The target is a NifU C-terminal domain-containing protein of the NIF FeS cluster assembly system, from the Terrabacteria group: MKDKEIEKKINEVLDKIRPYLENDGGSVKFNRYENGVVYVTLVGACAGCPLASSTLEDGIETALVNEIPEVIKVINEN

The starting binder is a nanobody: QVQLVESGGGLVQAGGSLRLSCAASGALLLFYDMTWFRQAPGKEREFVAAVNNLGTSTTYLPSVKGRFTISRDNAKNTVYLQMSSLKPEDTAVYYCGGRSLNLPSPGGLPHYWGQGTQVTVSS

The predicted pose of the binder on its target:
Amino acid sequence: MKDKEIEKKINEVLDKIRPYLENDGGSVKFNRYENGVVYVTLVGACAGCPLASSTLEDGIETALVNEIPEVIKVINEN
Amino acid sequence: QVQLVESGGGLVQAGGSLRLSCAASGALLLFYDMTWFRQAPGKEREFVAAVNNLGTSTTYLPSVKGRFTISRDNAKNTVYLQMSSLKPEDTAVYYCGGRSLNLPSPGGLPHYWGQGTQVTVSS
């Protein structure tokens, strides 16, 4: 499996979901992909809220894992 | 542009069953905690059931626990309320509510509401 192809798929999924997050004043930035782990930065009003950001992280992880079998985890670096 | 549309309401005999659906557009419900409320004539809107965004945690009004089941299908962007052992006191307009995980929610109330679907339970 090629990391460039996985990163392309990750960005395609994030591009699809980002408008919905932006509707509510949030967003997500892709940082990097390493060994099945996708690193992102959550942006928005609750990006610094520990409980809210953990739940958002889980939602983004679910979206990515469902589309991209190589992805095993999402980590918010905010 | 978030829209929630309830369906599945109707007239049913006491002891019967109905399944309500709430379909969303303009939002991905994966990023929402979802709630059913109901309002009988002359009464305030009453909490019925809630489910978190992943479907792993549910909460119920005590008087419906064991009779109603909230569930979600994130692939279909839809939330359900399966109602069994219906009683005349369950008669109400049922509303679907969505609480965005991206927005603060003092009091835990939904940010978006549907228009409601009527459930009438006859004796």
């Amino acid at each position: 499996m090629k990391d460039k192809e996985i990163e392309k798929k990750i960005n395609e999924v994030l591009d699809k979901i980002r408008p919905y997050l932006e509707n509510d004043g949030g967003s997500v930035k892709f940082n990097r992909y390493e060994n099945g782990v996708v690193y992102v930065t959550l942006v928005g009003a609750c990006a610094g809220c520990p409980l809210a950001s953990s739940t958002l992280e889980d939602g983004i992880e679910t979206a990515l894992v469902n589309e991209i079998p190589e992805v095993i985890k999402v980590i918010n670096e905010n | 542009q978030v829209q929630l549309v309830e369906s599945g309401g109707g007239l049913v005999q006491a002891g019967g069953s109905l399944r309500l659906s709430c379909a969303a557009s303009g939002a991905l419900l994966l990023f929402y905690d979802m709630t059913w409320f109901r309002q009988a004539p002359g009464k305030e809107r009453e909490f019925v059931a809630a489910v978190n965004n992943l479907g792993t945690s549910t909460t119920y009004l005590p008087s419906v626990k064991g009779r109603f089941t909230i569930s979600r299908d994130n692939a279909k962007n839809t939330v359900y309320l399966q109602m069994s052992s219906l009683k005349p006191e369950d008669t109400a307009v049922y509303y679907c509510g969505g609480r965005s995980l991206n927005l603060p929610s003092p009091g835990g109330l939904p940010h978006y509401w549907g228009q409601g679907t009527q459930v009438t339970v006859s004796s």

The site is largely helical, with hydrophobic target residues such as Ile17, Leu21, Leu56 and Ile60 alongside the acidic Asp24 and Asp58. All three binding loops, CDR1, CDR2 and CDR3, reach it. Numbering runs sequentially along each chain, and residues belong to the binder unless marked as the target's.

Nothing is measured in a lab: every structure and outcome is a computed prediction. Each step makes two replacements in the baseline, the best design so far, and they are kept only if the variant improves on it.

Is the variant with Ser100 to Thr and Leu101 to Ala predicted to bind better than the baseline, worse, or the same?

Result: Better, and it becomes the baseline. In CDR3, Thr100 keeps serine's hydrogen bond and packing with target Asp24. Leu101 lies against target Thr55 and Leu56, whereas alanine reaches only the latter, and Asn102 and Leu103 also lose contacts. Fewer contacts do not explain a gain, though a small residue at 101 may fit more easily.

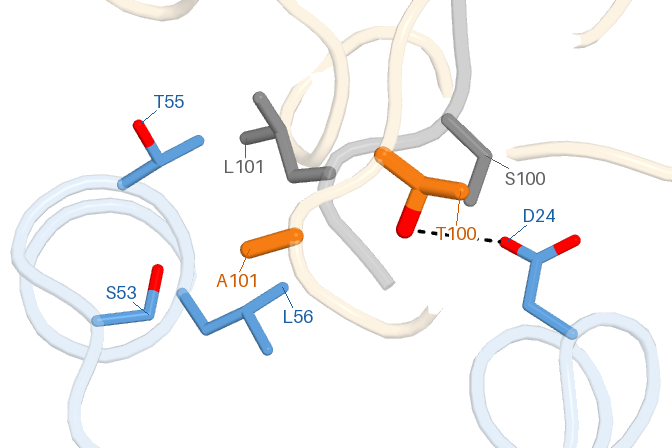
Leu101 to Ala and Ser100 to Thr, with old side chains gray, new ones orange, and target Asp24, Ser53, Thr55 and Leu56 blue. Throughout, dashed lines are the polar contacts of just the one model drawn; the text counts only contacts that most of the models share.

What happens to affinity when Tyr32 to Phe and Leu103 to Ala are introduced?

Result: Predicted affinity falls. Phenylalanine lacks the hydroxyl of Tyr32 in CDR1, and the hydrogen bond to target Asp24 disappears. Position 103 in CDR3 only grazes the target with either residue. The missing bond may outweigh the contacts gained by Asn102 with target Leu21 and by Pro104 with target Cys46.

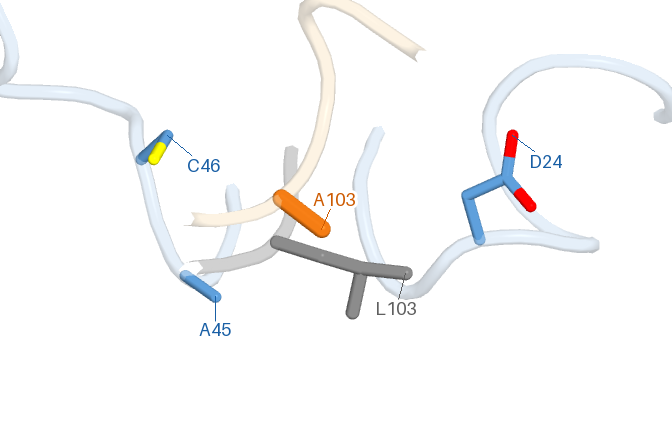
Leu103 to Ala, with target Asp24, Ala45 and Cys46.

Should I expect Leu28 to Asn and Leu54 to Lys to boost binding?

Result: No, expect a steep decline. In the baseline, Leu28 in CDR1 rests against target Ile17 and Tyr20, and Leu54 in CDR2 against target Asp58. The variant cannot be placed reliably on the target. Lysine could in principle pair with the aspartate, but losing two nonpolar side chains plausibly matters more.

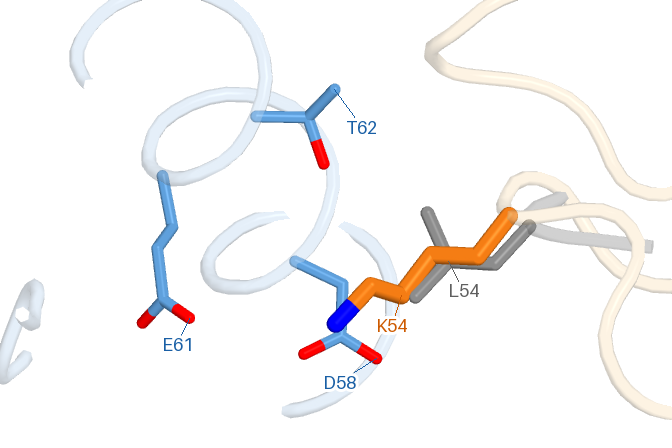
Leu54 to Lys, with target Asp58, Glu61 and Thr62.

How does the binder with Gly26 to Arg and Thr100 to Ser compare with the baseline?

Result: It probably outperforms the baseline, and both replacements carry forward. Arg26 in CDR1 keeps glycine's backbone hydrogen bond to target Asn23, and Ser100 still bonds to target Asp24. Asn102 regains its contact with target Leu56, and Leu103 with target Asp24. CDR3 may settle more closely, but neither replacement can be credited alone.

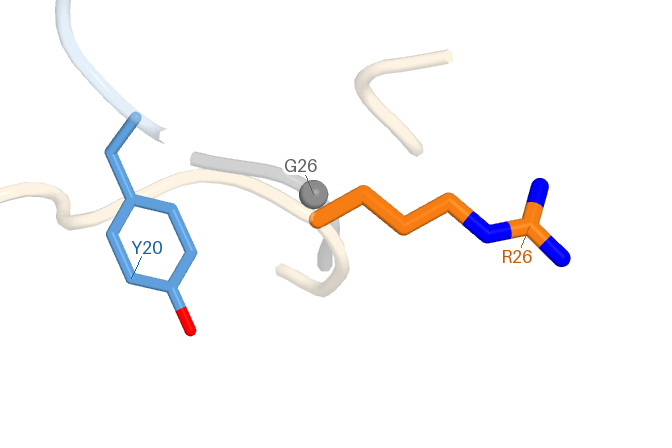
Gly26 to Arg in the binder, with target Tyr20.

Is the variant with Ala101 to Glu and Leu103 to Asp predicted to be an improvement?

Result: No, a large setback. Ala101 touches target Thr55 and Leu56, and Leu103 touches target Asp24, but neither new acid holds a stable contact. The binder shifts, and Leu30, Ser100 and Asn102 lose packing too. Repulsion between the more acidic CDR3 and target Asp24 is a likely contributor.

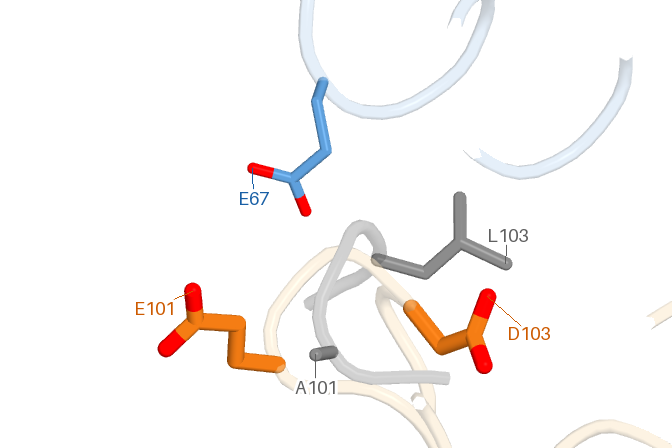
Ala101 to Glu and Leu103 to Asp, with target Glu67 and the old binder overlaid on the new pose.

With Arg26 to Gln and Asn102 to Asp, is predicted binding better, worse, or the same?

Result: Far worse. Position 26 keeps its backbone bond to target Asn23. Asp102 stays against target Asp24 but loses asparagine's contact with target Leu56, while Val2 and Phe31 gain contacts. Putting two carboxylates together probably hurts, and removing arginine's positive charge may add to the cost.

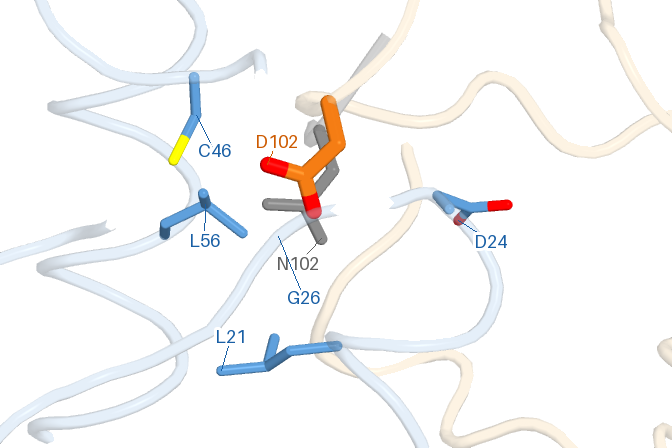
Asn102 to Asp, with target Leu21, Asp24, Gly26, Cys46 and Leu56.

What happens to affinity with Asn53 to Leu and Pro104 to Trp?

Result: Predicted affinity falls sharply. Asn53 in CDR2 sits against target Thr55 and hydrogen-bonds to its backbone, while Pro104 in CDR3 meets target Cys46. No dependable arrangement emerges for the variant. Leucine's side chain cannot make that bond, and tryptophan may crowd or reshape CDR3.

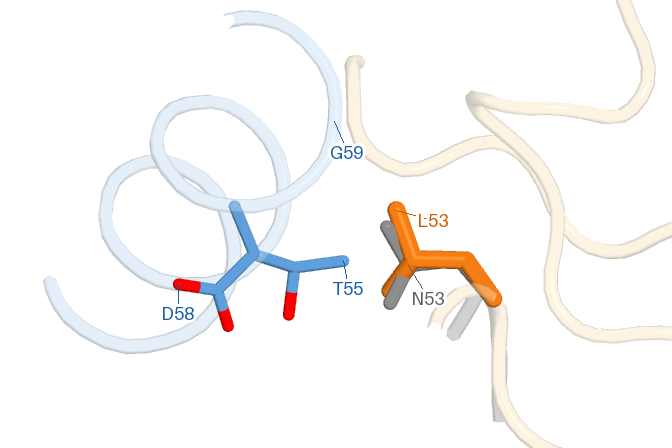
Asn53 to Leu, with target Thr55, Asp58 and Gly59.

Should I expect Asp33 to Gly and Tyr112 to Asp to strengthen binding?

Result: No, expect a large decline. Asp33 in CDR1 only brushes target Thr55, but Tyr112 in CDR3 both leans on and hydrogen-bonds to target Asp24. How the variant would sit is uncertain. Trading that partner for a like charge is the likelier problem, although glycine could also loosen CDR1.

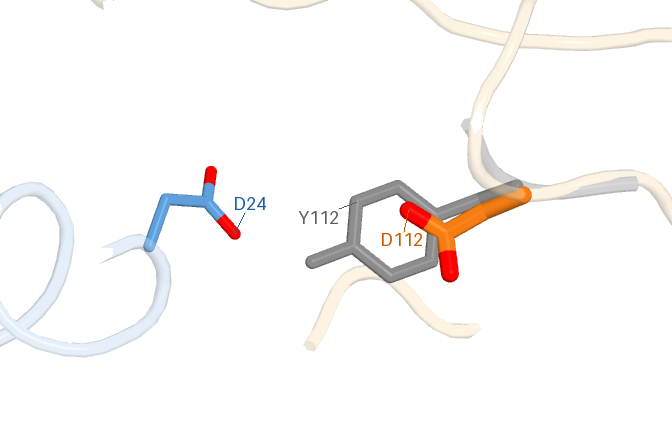
Tyr112 to Asp, overlaid on the earlier pose, with target Asp24.

How does the binder fare with Phe31 to Leu and Tyr32 to Asn?

Result: It probably underperforms the baseline by a wide margin. Phe31 in CDR1 nestles among target Ile17, Leu21, Gly59 and Ile60, while Tyr32 bonds to target Asp24. The variant finds no convincing placement. Leucine may underfill the hydrophobic patch, and asparagine may be too short to reach the aspartate.

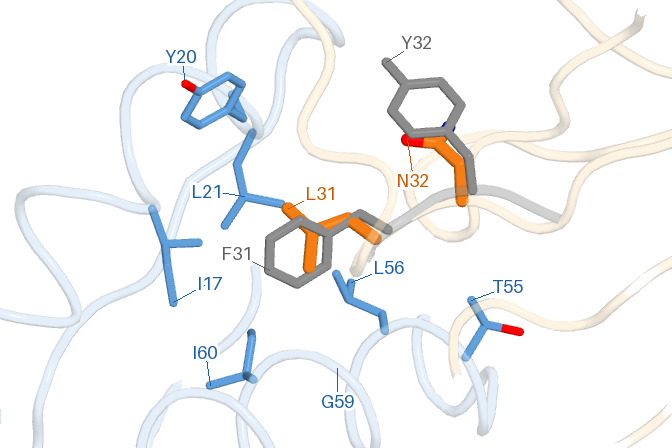
Phe31 to Leu and Tyr32 to Asn, with target residues including Ile17, Leu21, Gly59 and Ile60.

Are Leu28 to Gln and Tyr32 to His predicted to improve on the baseline?

Result: No, they do much worse. The modelled complex is too uncertain to show new contacts. Polar glutamine presumably suits target Ile17 and Tyr20 less well than leucine, and histidine, though aromatic, may lack tyrosine's reach toward target Asp24.

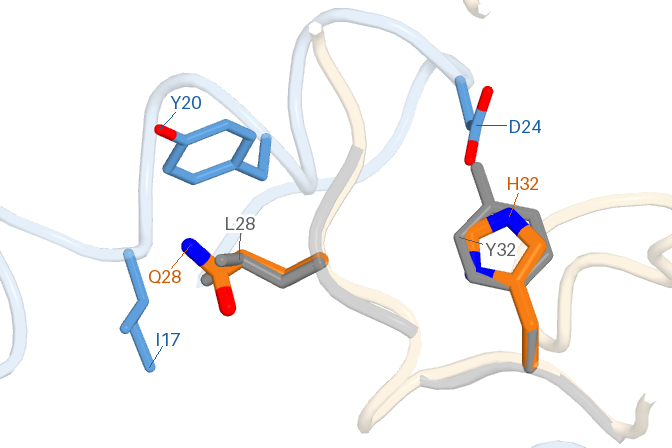
Leu28 to Gln and Tyr32 to His, with target Ile17, Tyr20 and Asp24.

Do Ser100 to Thr and Asn102 to Leu make predicted binding better, worse, or the same?

Result: Better, and this is the new baseline. Asn102 touches target Asp24 and Leu56, and leucine extends this to target Leu21 and Gly26. Thr100 stays against target Asp24 without serine's hydrogen bond, Ala101 trades target Thr55 for Ala52, and Leu103 loses its packing. Fuller hydrophobic contact at 102 is the likely benefit, though this step does not isolate it.

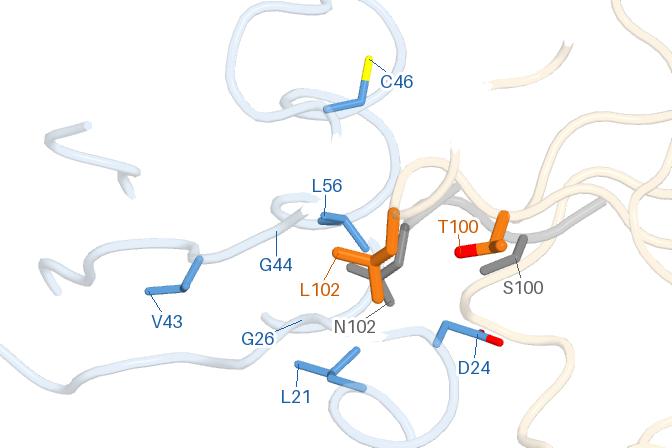
Asn102 to Leu and Ser100 to Thr, with target residues including Leu21, Asp24, Gly26 and Leu56.

What do Tyr32 to Asp and Ala101 to Gly do to affinity?

Result: Predicted affinity drops steeply. In the baseline, Tyr32 bonds to target Asp24, and Ala101 lies against target Ala52 and Leu56. The variant has no trustworthy docked position. Aspartate may repel the target's acid, while glycine removes a methyl group and may make CDR3 too flexible.

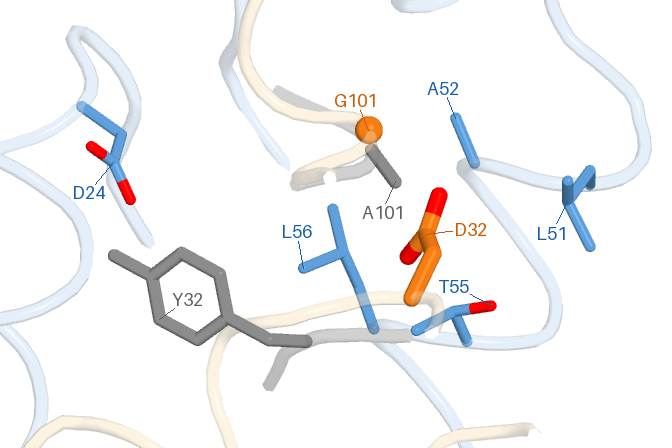
Ala101 to Gly and Tyr32 to Asp, overlaid on the earlier pose, with target Asp24, Leu51, Ala52, Thr55 and Leu56.

Should I expect a boost in binding from Ala101 to Met and Tyr112 to Arg?

Result: No, expect a large decline. Met101 keeps target Ala52 and gains target Leu51 and Thr55, but leaves target Leu56, which Phe31 now touches. Arg112 forms a salt bridge with target Asp24 in place of tyrosine's hydrogen bond and packing. These contacts look reasonable and do not explain the loss.

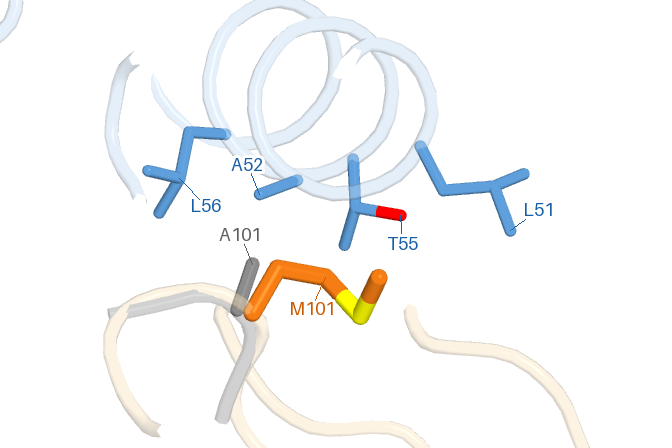
Ala101 to Met, with target Leu51, Ala52, Thr55 and Leu56.

How do Leu30 to Phe and Leu54 to Gly affect the binder?

Result: It probably falls far short of the baseline. Phe30 in CDR1 covers target Gly59, Thr62 and Ala63, as leucine does, while Gly54 gives up the contact with target Asp58. That loss is the more visible explanation, but the larger ring could also fit poorly.

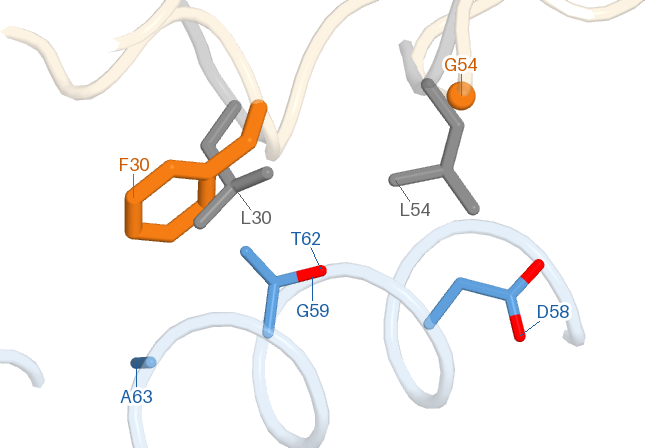
Leu30 to Phe and Leu54 to Gly, with target Asp58, Gly59, Thr62 and Ala63.

Is an improvement predicted for Asn53 to Trp with Leu54 to Gln?

Result: No, a major setback. These CDR2 neighbors engage target Thr55 and Asp58 in the baseline, and the variant's placement is unresolved. Tryptophan may be too bulky to copy asparagine's bond to the target backbone, and glutamine offers less nonpolar surface than leucine.

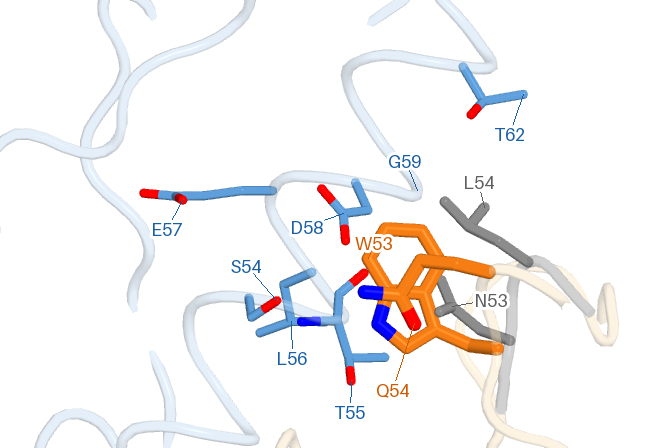
Asn53 to Trp and Leu54 to Gln, overlaid on the earlier pose, with target Ser54 through Gly59 and Thr62.

Is the variant with Ala27 to Val and Asn53 to Asp expected to bind better, worse, or the same?

Result: Far worse. The binder adopts a different pose, with position 27 in CDR1 skimming target Thr55 and Gly59 instead of target Tyr20. Asp53 loses the bond to target Thr55 and holds no lasting contact. Aspartate resembles asparagine in size, so its charge or missing amide donor may be responsible, though valine could contribute.

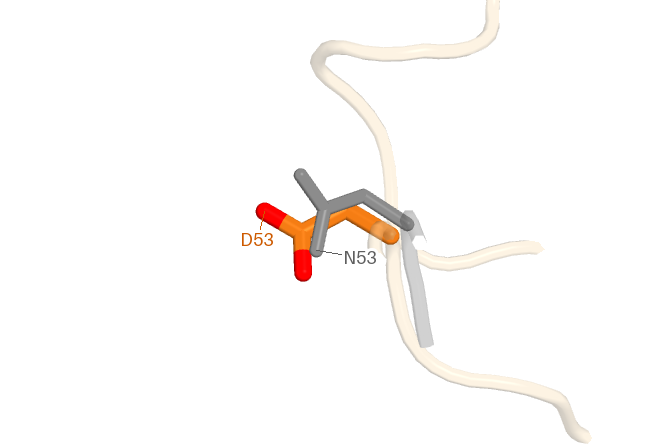
Asn53 to Asp, with the old binder overlaid on the new pose and no target residue near enough to draw.

What happens to affinity when Leu30 to Thr and Tyr32 to Gly are introduced?

Result: Predicted affinity falls a long way. No clear binding arrangement emerges. Threonine probably covers target Gly59, Thr62 and Ala63 less well than leucine, and glycine has no side chain to bond with target Asp24.

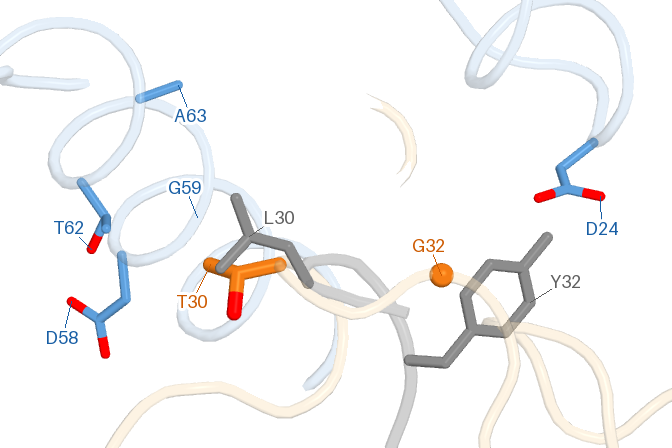
Leu30 to Thr and Tyr32 to Gly, with target Asp24, Asp58, Gly59, Thr62 and Ala63.

Should I expect Tyr32 to Arg and Leu54 to Ile to boost binding?

Result: No, expect a sharp decline. The original residues meet target Asp24 and Asp58, but the variant's contacts cannot be read with confidence. Arginine offers a complementary charge and isoleucine stays hydrophobic, which suggests that shape matters at one or both positions.

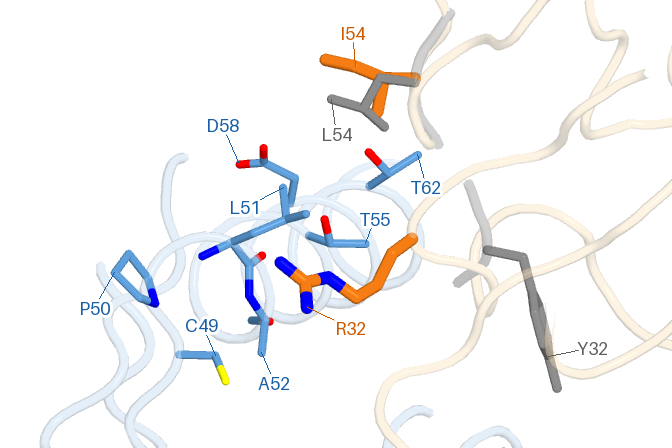
Leu54 to Ile and Tyr32 to Arg, overlaid on the earlier pose, with target residues including Leu51, Thr55, Asp58 and Thr62.

The best design overall comes from the step that introduces Leu102. It differs from the start by Gly26 to Arg, Ser100 to Thr, Leu101 to Ala and Asn102 to Leu. It is predicted to be far better than the start, with moderate confidence in its interface.

Its sequence is: QVQLVESGGGLVQAGGSLRLSCAASRALLLFYDMTWFRQAPGKEREFVAAVNNLGTSTTYLPSVKGRFTISRDNAKNTVYLQMSSLKPEDTAVYYCGGRTALLPSPGGLPHYWGQGTQVTVSS

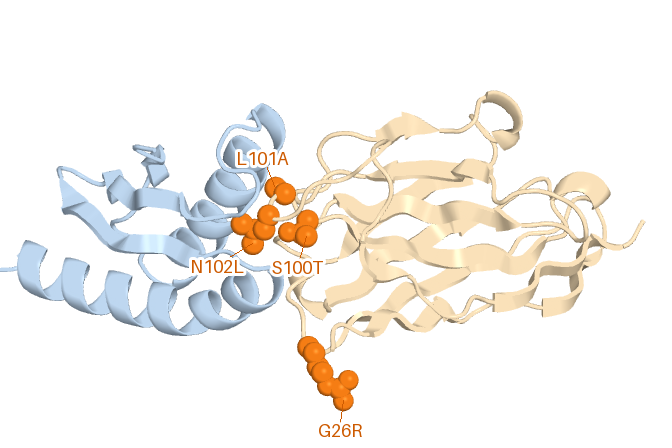
The whole final complex, with the target pale blue, the binder pale orange, and side chains that differ from the start as orange spheres.

What does this target want from a binder? Because replacements come in pairs, each position's preference is an inference. The predictions favor a hydrophobic CDR1: Leu28 against target Tyr20, Leu30 across target Gly59, Thr62 and Ala63, and the Phe31 ring among target Ile17, Leu21 and Ile60. They favor tyrosines at 32 and 112 to hydrogen-bond with target Asp24, asparagine at 53 for the backbone of target Thr55, and leucine at 54 against target Asp58. In CDR3 they favor serine or threonine at 100, a small alanine at 101, and leucine at 102 to reach target Leu21 and Leu56. Arg26 is retained, without a clear role for its side chain.

The predictions disfavor new acidic residues at the interface, especially near target Asp24, as well as polar substitutes for Leu28, Leu30 or Leu54 and glycine in place of contacting side chains. Every variant that replaces Tyr32 fares worse, and opposite charge alone appears insufficient: around target Asp24, the predictions favor designs that keep both tyrosines over those that trade one for arginine.